The target was the copper chaperone PCu(A)C from Sphingomonas.

Target sequence: MRYLANLLPLLMITGCGSPAAPEVMVTEVWARAVAPGQTTGAVYMTIANKGDDGDRLLAAKASVAPSAMLHRSTTTNGIVSMEMVKSLDIPAHGKAVLAPGGTHLMMTGLTVPLSPGDRFFVDFTFERSGHQTASGKVAVAGAR

Starting minibinder sequence: MIEIIEIKPKYYEKENGKRYIQFRVEYEKEDDGGEKETQTVYIKAPSEMEKYAKKEIEFVISEL

A model of the two together, with the target as the first chain:
């Protein structure tokens, strides 16, 4: 009885090279100041993807708030429309930008003020890239 | 300086069964000369966002 008869051929290397994958990086994480007594705030950032495949941001949590979610605000004909963003696409060789007047990470349940210069962390859950953490800063006076 | 004067919700249902809320927000804006103006903005959101939309109204106005 031969137990070695079905050894794989050495020429069956079909997967040379890396599979397409995302390569996400979160930068420019910042928040506006939040005065005492206010319980909501917004976090802005840039999420770049240098990879050959897309990714998707599924969730994010800010260290200073018990709850956070992606929102988008748009203004059309003088009406501001808010929309919940369930997930945010991060295209291959591209980026997603969260900026004032557009998409943002809305924090709720804030119990402490956010003063200019304060630091915080955001934990991200990406569909493909998994968990990542980035540090952020509360904007100083006169910043965007 | 912005000071919220009044927030009035109005509830809508579209023919597809989806429900929306529209806030009529009246607020006072003070210019550099101390002169105050009352302004109105309409903020629209899906009904499931009502508690979040209410909490972030001042933030939304500050971005106008």

All structures and binding outcomes described here came from prediction, and none was measured.

## Mutant 1: I43M/E56G

I43M/E56G ranked worse than the starting design, which served as the first reference. Binder I43, in strand 3, had rested against target M82, while E56, in the binder's helix, had hydrogen-bonded to target H71 and touched target M82 and M106. The mutant could not be placed reliably on the target. Glycine may have loosened the helix, but neither substitution was tested alone.

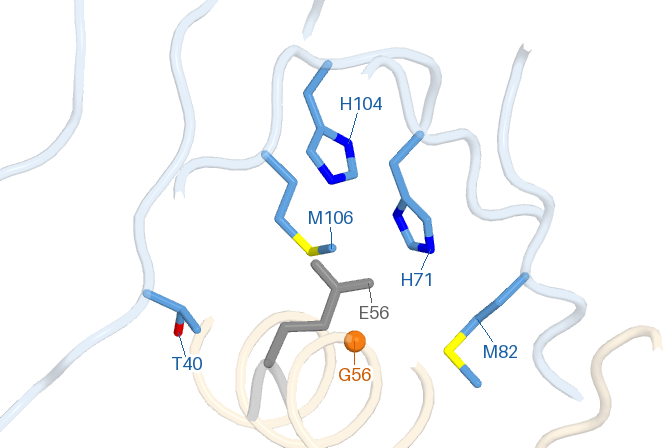
E56G near target H71, M82 and M106, with the old side chain in gray, the new one in orange and target residues in blue. Here and below, any dashes link polar atoms that lie close in one sampled model; some don't hold up in repeat predictions, and the text doesn't count them.

## Mutant 2: S47K

S47K left the ranking essentially unchanged and was not kept. Neither serine nor lysine made a lasting contact from this binder loop. Binder K55 newly met target T40, with no evident benefit.

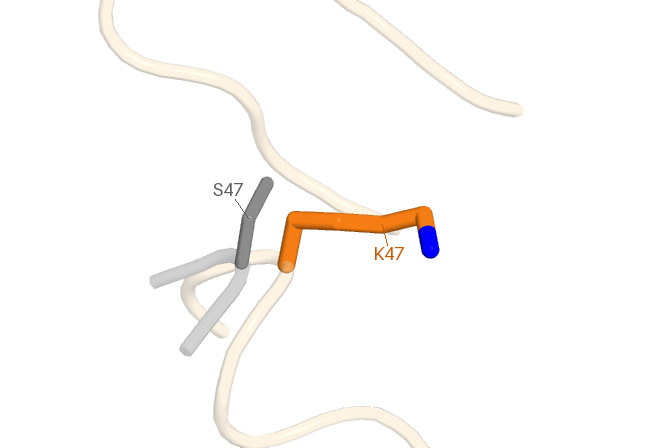
S47K, with no target residue near enough to be drawn.

## Mutant 3: V41I/Y42F/E56R

The calculation disfavored V41I/Y42F/E56R. In the reference, binder V41 had grazed target G78 and V80, and binder Y42 had lain against target I79 while pairing its backbone with target V80. No dependable complex emerged for the mutant. A long, positive arginine may have fitted poorly where glutamate had bonded to target H71, although the strand substitutions could also have contributed.

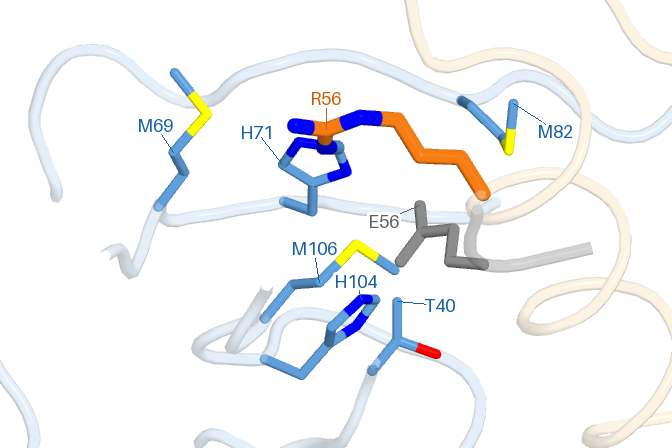
E56R among target M69, H71, M82 and M106.

## Mutant 4: E56V/L64Q

E56V/L64Q ranked better and became the reference. Binder V56 gave up the hydrogen bond to target H71 and touched only target M82, while binder residue 64 brushed target V80 both before and after. Binder F59 gained contact with target M82 as binder I43 and V60 lost it. Binder K55 also reached target T108, and binder Y52 left target M69. A small nonpolar side chain plausibly suited the neighboring methionine, but the credit could not be divided between the substitutions.

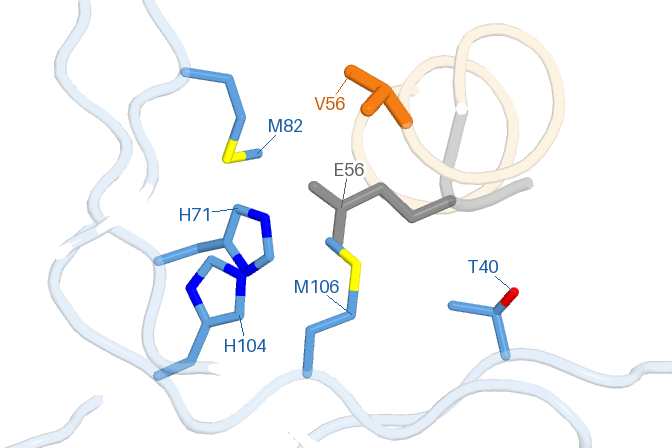
E56V beside target H71, M82 and M106.

## Mutant 5: E63G

E63G was strongly favored by the calculation and was carried forward. The glutamate, in the binder's C-terminal loop, had hydrogen-bonded to target Y44, whereas glycine bonded through its backbone to target R32. Binder Q64 gained hydrogen bonds to target R32 and the backbone of target A33, and binder F59 added target T40. Glycine allows backbone angles that other residues resist, so it probably let the tail settle into this new arrangement.

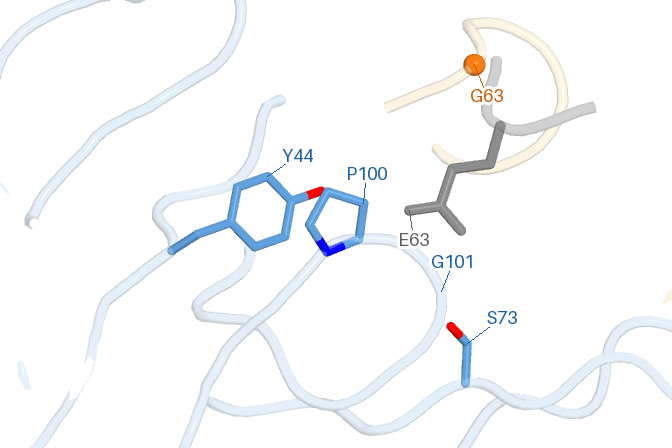
E63G with target Y44, S73, P100 and G101.

## Mutant 6: K55R/F59L/Q64M

K55R/F59L/Q64M ranked far worse than the new reference. Binder F59 had occupied a site formed by target T40, G41, A42, M82, H104 and M106. Binder Q64 had bonded to the target backbone at A33 and A42, and binder K55 had touched target T108. The mutant's placement was too uncertain to interpret, but losing both the aromatic ring and the glutamine amide was a likely cause.

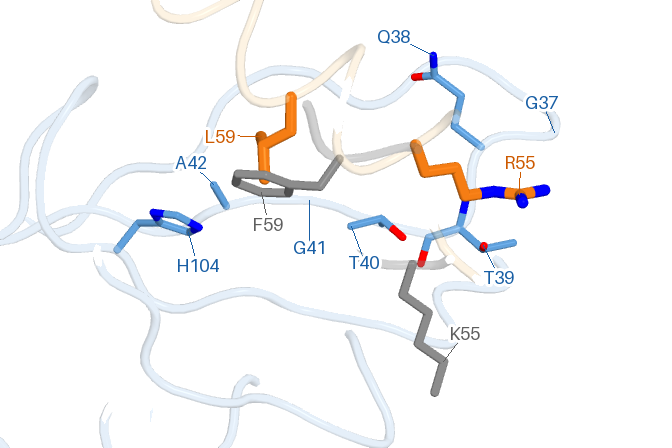
F59L and K55R near target T39, T40, G41, A42 and H104.

## Mutant 7: A45I/V56I/Q64L

A45I/V56I/Q64L was disfavored. Binder residue 45 still only grazed target M82 and binder residue 56 still rested on it, though binder M49 lost that contact. Binder L64 lay against target R32 and G41 but made none of glutamine's hydrogen bonds. Their loss was the most visible explanation, although it was not isolated.

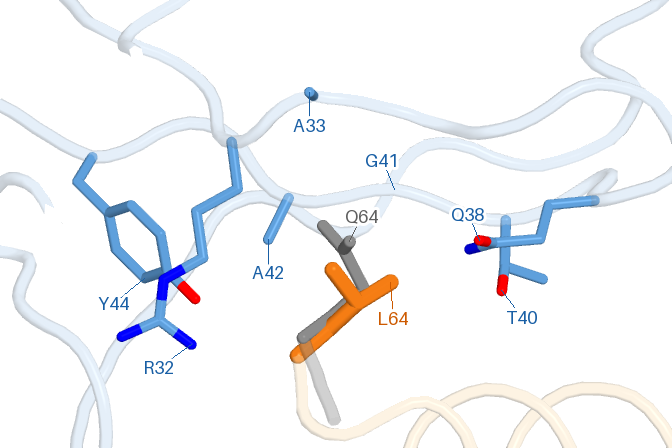
Q64L beside target R32, A33, G41 and A42.

## Mutant 8: F59E

On its own, F59E ranked far worse. The phenylalanine had spanned the surface from target A42 to M82 and M106, and without it the prediction found no trustworthy binding mode. Glutamate presumably filled this largely nonpolar site poorly and brought a charge that was costly to bury.

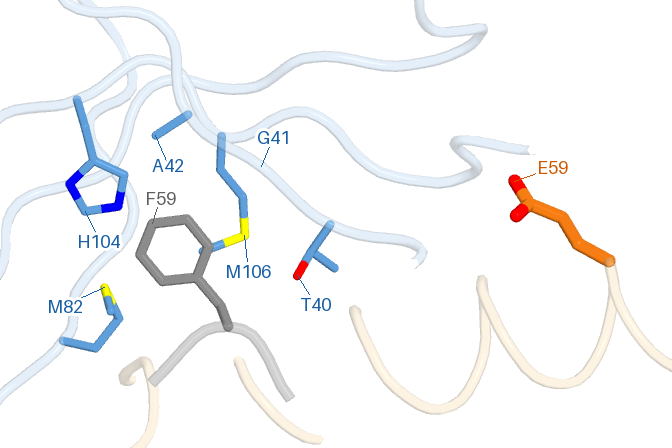
F59E laid onto the reference pose, among target A42, M82, H104 and M106.

## Mutant 9: Y42E

The calculation was indifferent to Y42E, so the reference stood. Like tyrosine, glutamate leaned on target I79 and kept the backbone hydrogen bond with target V80. Strands pair through main-chain atoms, which probably explained why so different a side chain was tolerated.

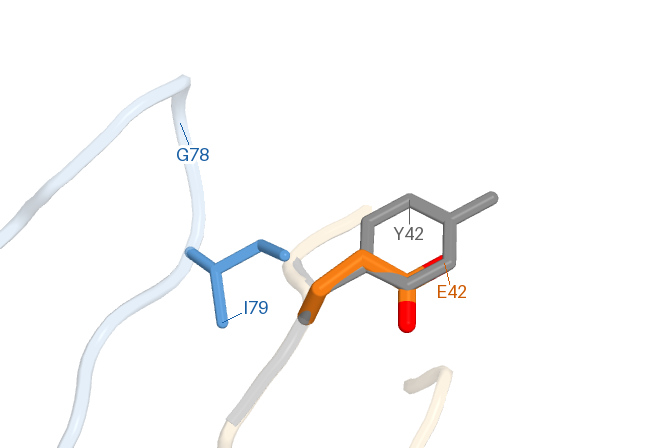
Y42E next to target G78 and I79.

## Mutant 10: A45I/F59L/Q64T

A45I/F59L/Q64T was heavily disfavored. Binder L59 kept most of the ring's neighbors but no longer reached target A42. Binder T64 touched target R32 and made a backbone hydrogen bond to target Y44, in place of glutamine's bonds. Binder I45 stayed marginal to target M82, and binder Y52 regained target M69. The cost probably arose at binder position 59, 64 or both.

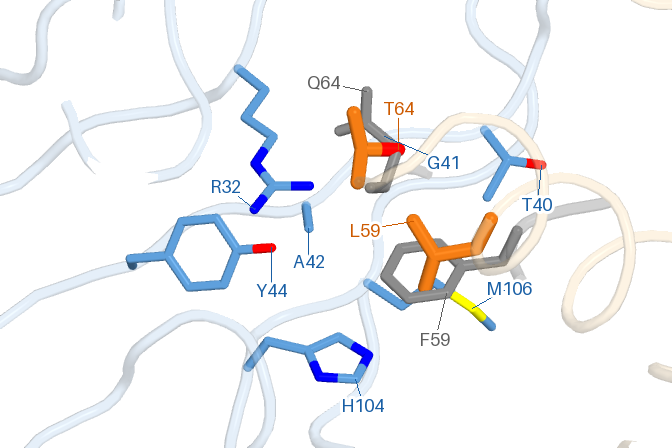
F59L and Q64T with target R32, A42, Y44, H104 and M106.

## Mutant 11: I43L/E58L/F59Y

I43L/E58L/F59Y ranked far below the reference. Binder I43 had only skimmed target V80, but binder E58 had hydrogen-bonded to target T39, which a leucine side chain cannot do. Tyrosine also added a hydroxyl to the closely surrounded ring at binder position 59. Either change could have hurt, and with no reliable model of the complex the cause remained open.

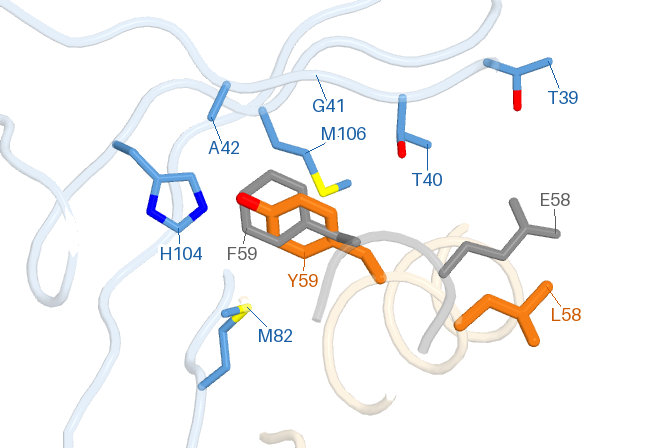
F59Y and E58L near target T39, A42, M82, H104 and M106.

## Mutant 12: Y42R/A45I/K55L

The calculation favored Y42R/A45I/K55L, making it the reference. Binder R42 preserved tyrosine's contacts with target I79 and V80. Binder I45 now sat against target M82, which binder M49 let go, and binder L55 touched target T40 as well as T108. Added nonpolar contact was a reasonable explanation, since leucine suits threonine methyl groups, but no substitution could claim the gain alone.

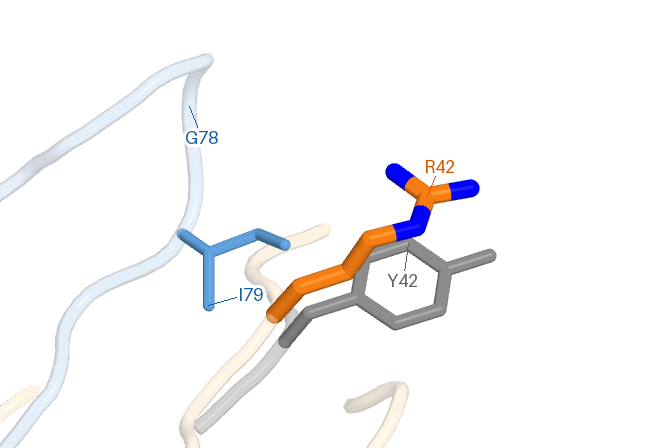
Y42R next to target G78 and I79.

## Mutant 13: E15K/Q22I/Y52M

E15K/Q22I/Y52M ranked better, and all three substitutions were retained. Binder residue 15 had no stable target contact in either form. Binder I22, in strand 2, touched target I79 more lightly than glutamine had, and binder M52 only brushed target H71 and M84, whereas tyrosine had rested on the latter. Target M82 passed from binder I45 back to binder M49. These contacts did not explain the improvement.

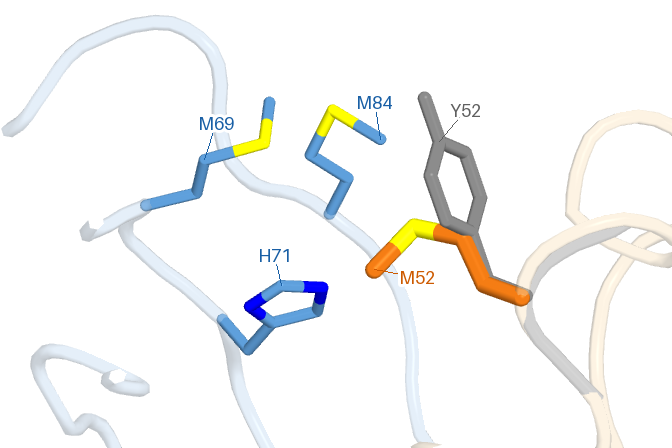
Y52M near target M69, H71 and M84.

## Mutant 14: V56E/G63E/Q64L

V56E/G63E/Q64L, which restored three starting residues, ranked worse. Binder E56 recovered its hydrogen bond to target H71, and binder E63 bonded to target Y44 and formed a salt bridge with target R32. However, binder L64 made no lasting contact, and binder P46 and M49 lost target E83 and M82, respectively. The glutamate interactions apparently did not make up for the lost anchoring of the tail.

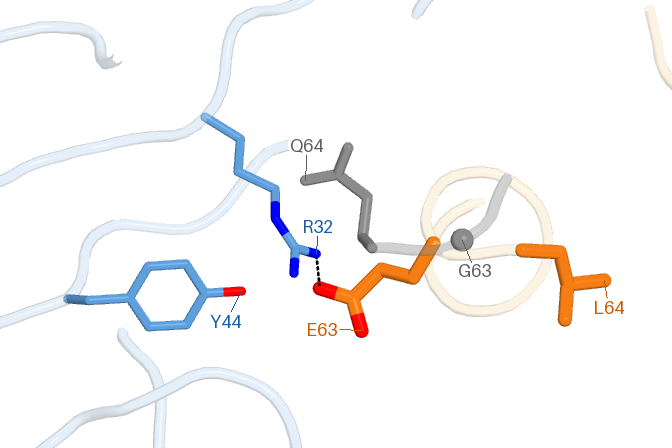
Q64L and G63E near target R32 and Y44, with the old binder laid onto the new pose.

## Mutant 15: K44M/I45L/F59S

The calculation strongly disfavored K44M/I45L/F59S. Binder M44 kept the backbone pairing with target V80 and M82, and binder L45 pressed more closely on the latter. Binder S59, however, made only glancing contact with target T40 and M106. Hydrogen bonds from binder E58 to target T39 and from binder Q64 to target A33 also vanished, suggesting that the ring had helped position its neighbors.

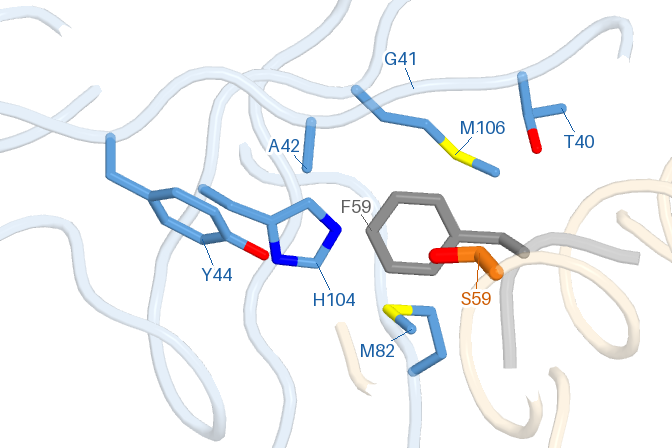
F59S among target T40, A42, M82, H104 and M106.

## Mutant 16: P46K/L55M

P46K/L55M ranked about level with the reference and was not adopted. Binder M55 covered target T40 and T108 as leucine had, so either nonpolar side chain seemed adequate. Binder K46 touched target E83 more faintly than proline, and the opposite charges brought no apparent advantage.

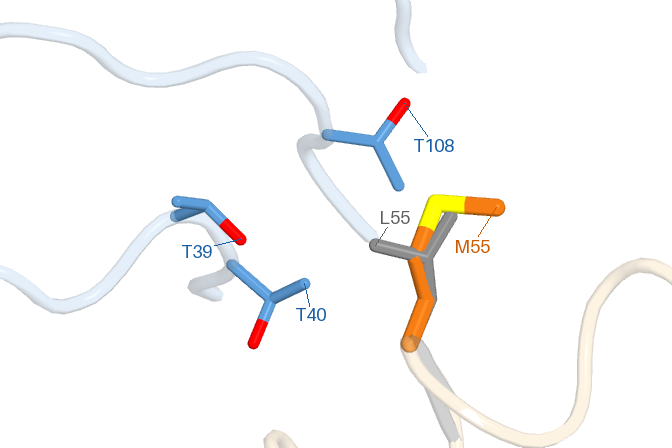
L55M beside target T39, T40 and T108.

## Mutant 17: I43Y/K44T/G63W

I43Y/K44T/G63W ranked much worse. Binder I43 had grazed target V80, binder K44 had paired with target V80 and M82, and binder G63 had bonded to target R32. The mutant found no convincing position. Bulky tryptophan may have blocked the tail conformation that glycine allowed, though a disturbed strand was also possible.

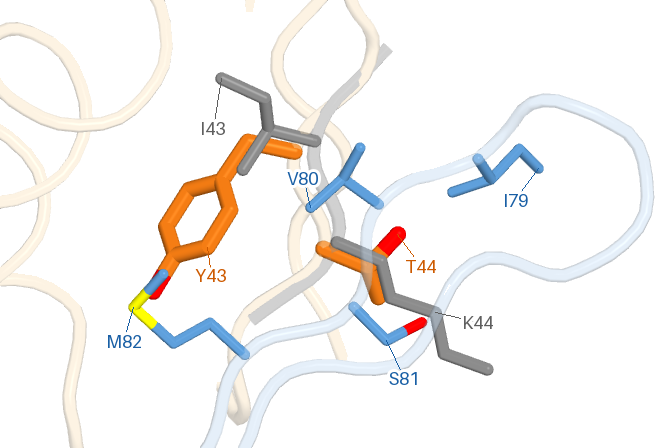
K44T and I43Y laid onto the reference pose, alongside target I79, V80, S81 and M82.

## Mutant 18: R42F/I43S/K44S

R42F/I43S/K44S was sharply disfavored. These binder residues had run alongside target I79 to M82, and their replacement left the predicted complex uncertain. Although the pairing used backbone atoms, side chains still support a strand, and two serines may have weakened it or its packing within the binder.

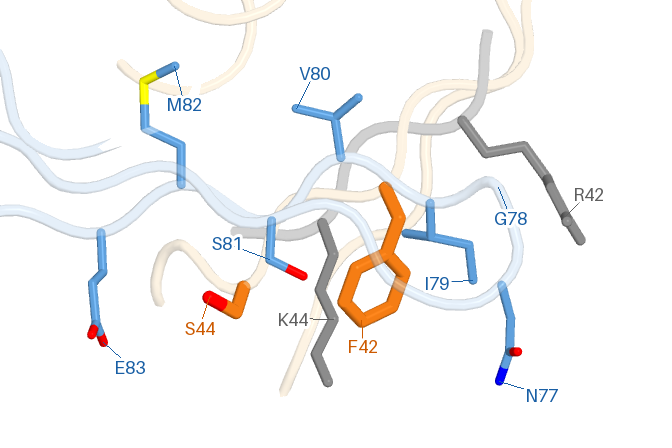
R42F and K44S laid onto the reference pose, beside target N77 through E83.

## Mutant 19: R42Y

R42Y made no appreciable difference to the ranking, and arginine stayed. Tyrosine kept the same contacts with target I79 and V80, though binder M49 lost target M82. This reversion suggested that the gain in mutant 12 had come from A45I, K55L or both.

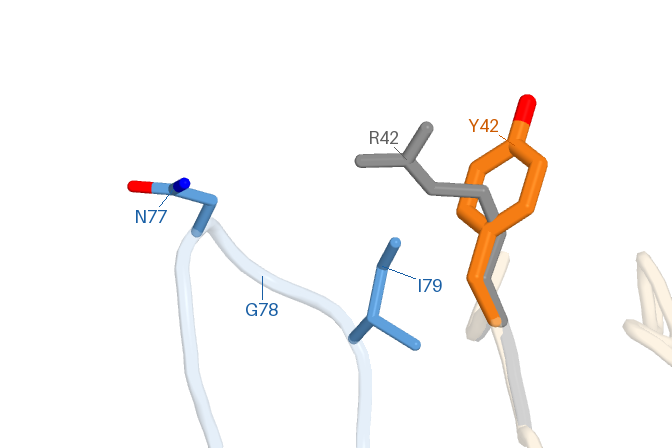
R42Y next to target N77, G78 and I79.

## What the predictions favored

Mutant 13 was the best design overall, ranking far better than the start with a confidently predicted interface. It carried E15K/Q22I/Y42R/A45I/Y52M/K55L/E56V/E63G/L64Q.

Final sequence: MIEIIEIKPKYYEKKNGKRYIIFRVEYEKEDDGGEKETQTVRIKIPSEMEKMAKLVIEFVISGQ

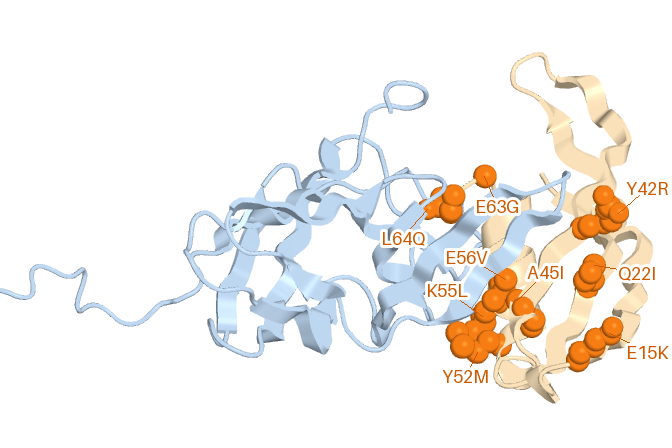
The final complex, with the target in pale blue, the binder in pale orange and side chains that differ from the start as orange spheres.

The predictions favored a binder strand whose backbone at positions 42 and 44 paired with target V80 and M82. Binder position 42 accepted tyrosine, glutamate or arginine, whereas every mutant that replaced binder I43 ranked worse, always in the company of other substitutions. Just beyond the strand, binder M49 covered target M82 to M84.

On the binder's helix, the clearest preference was for phenylalanine at 59, set against target T40 to A42, M82, H104 and M106. Glutamate there was strongly disfavored, as were all combinations containing leucine, tyrosine or serine at that position. The best design surrounded the ring with nonpolar L55, V56 and V60, and kept E58 for hydrogen bonding to target T39.

At the binder's tail, the calculation preferred glycine at 63 and glutamine at 64, which together bonded to target R32 and the target backbone at A33 and A42. For predicted binding, the changes to avoid were replacing the phenylalanine, giving up this glycine–glutamine tail and rewriting the middle of the paired strand.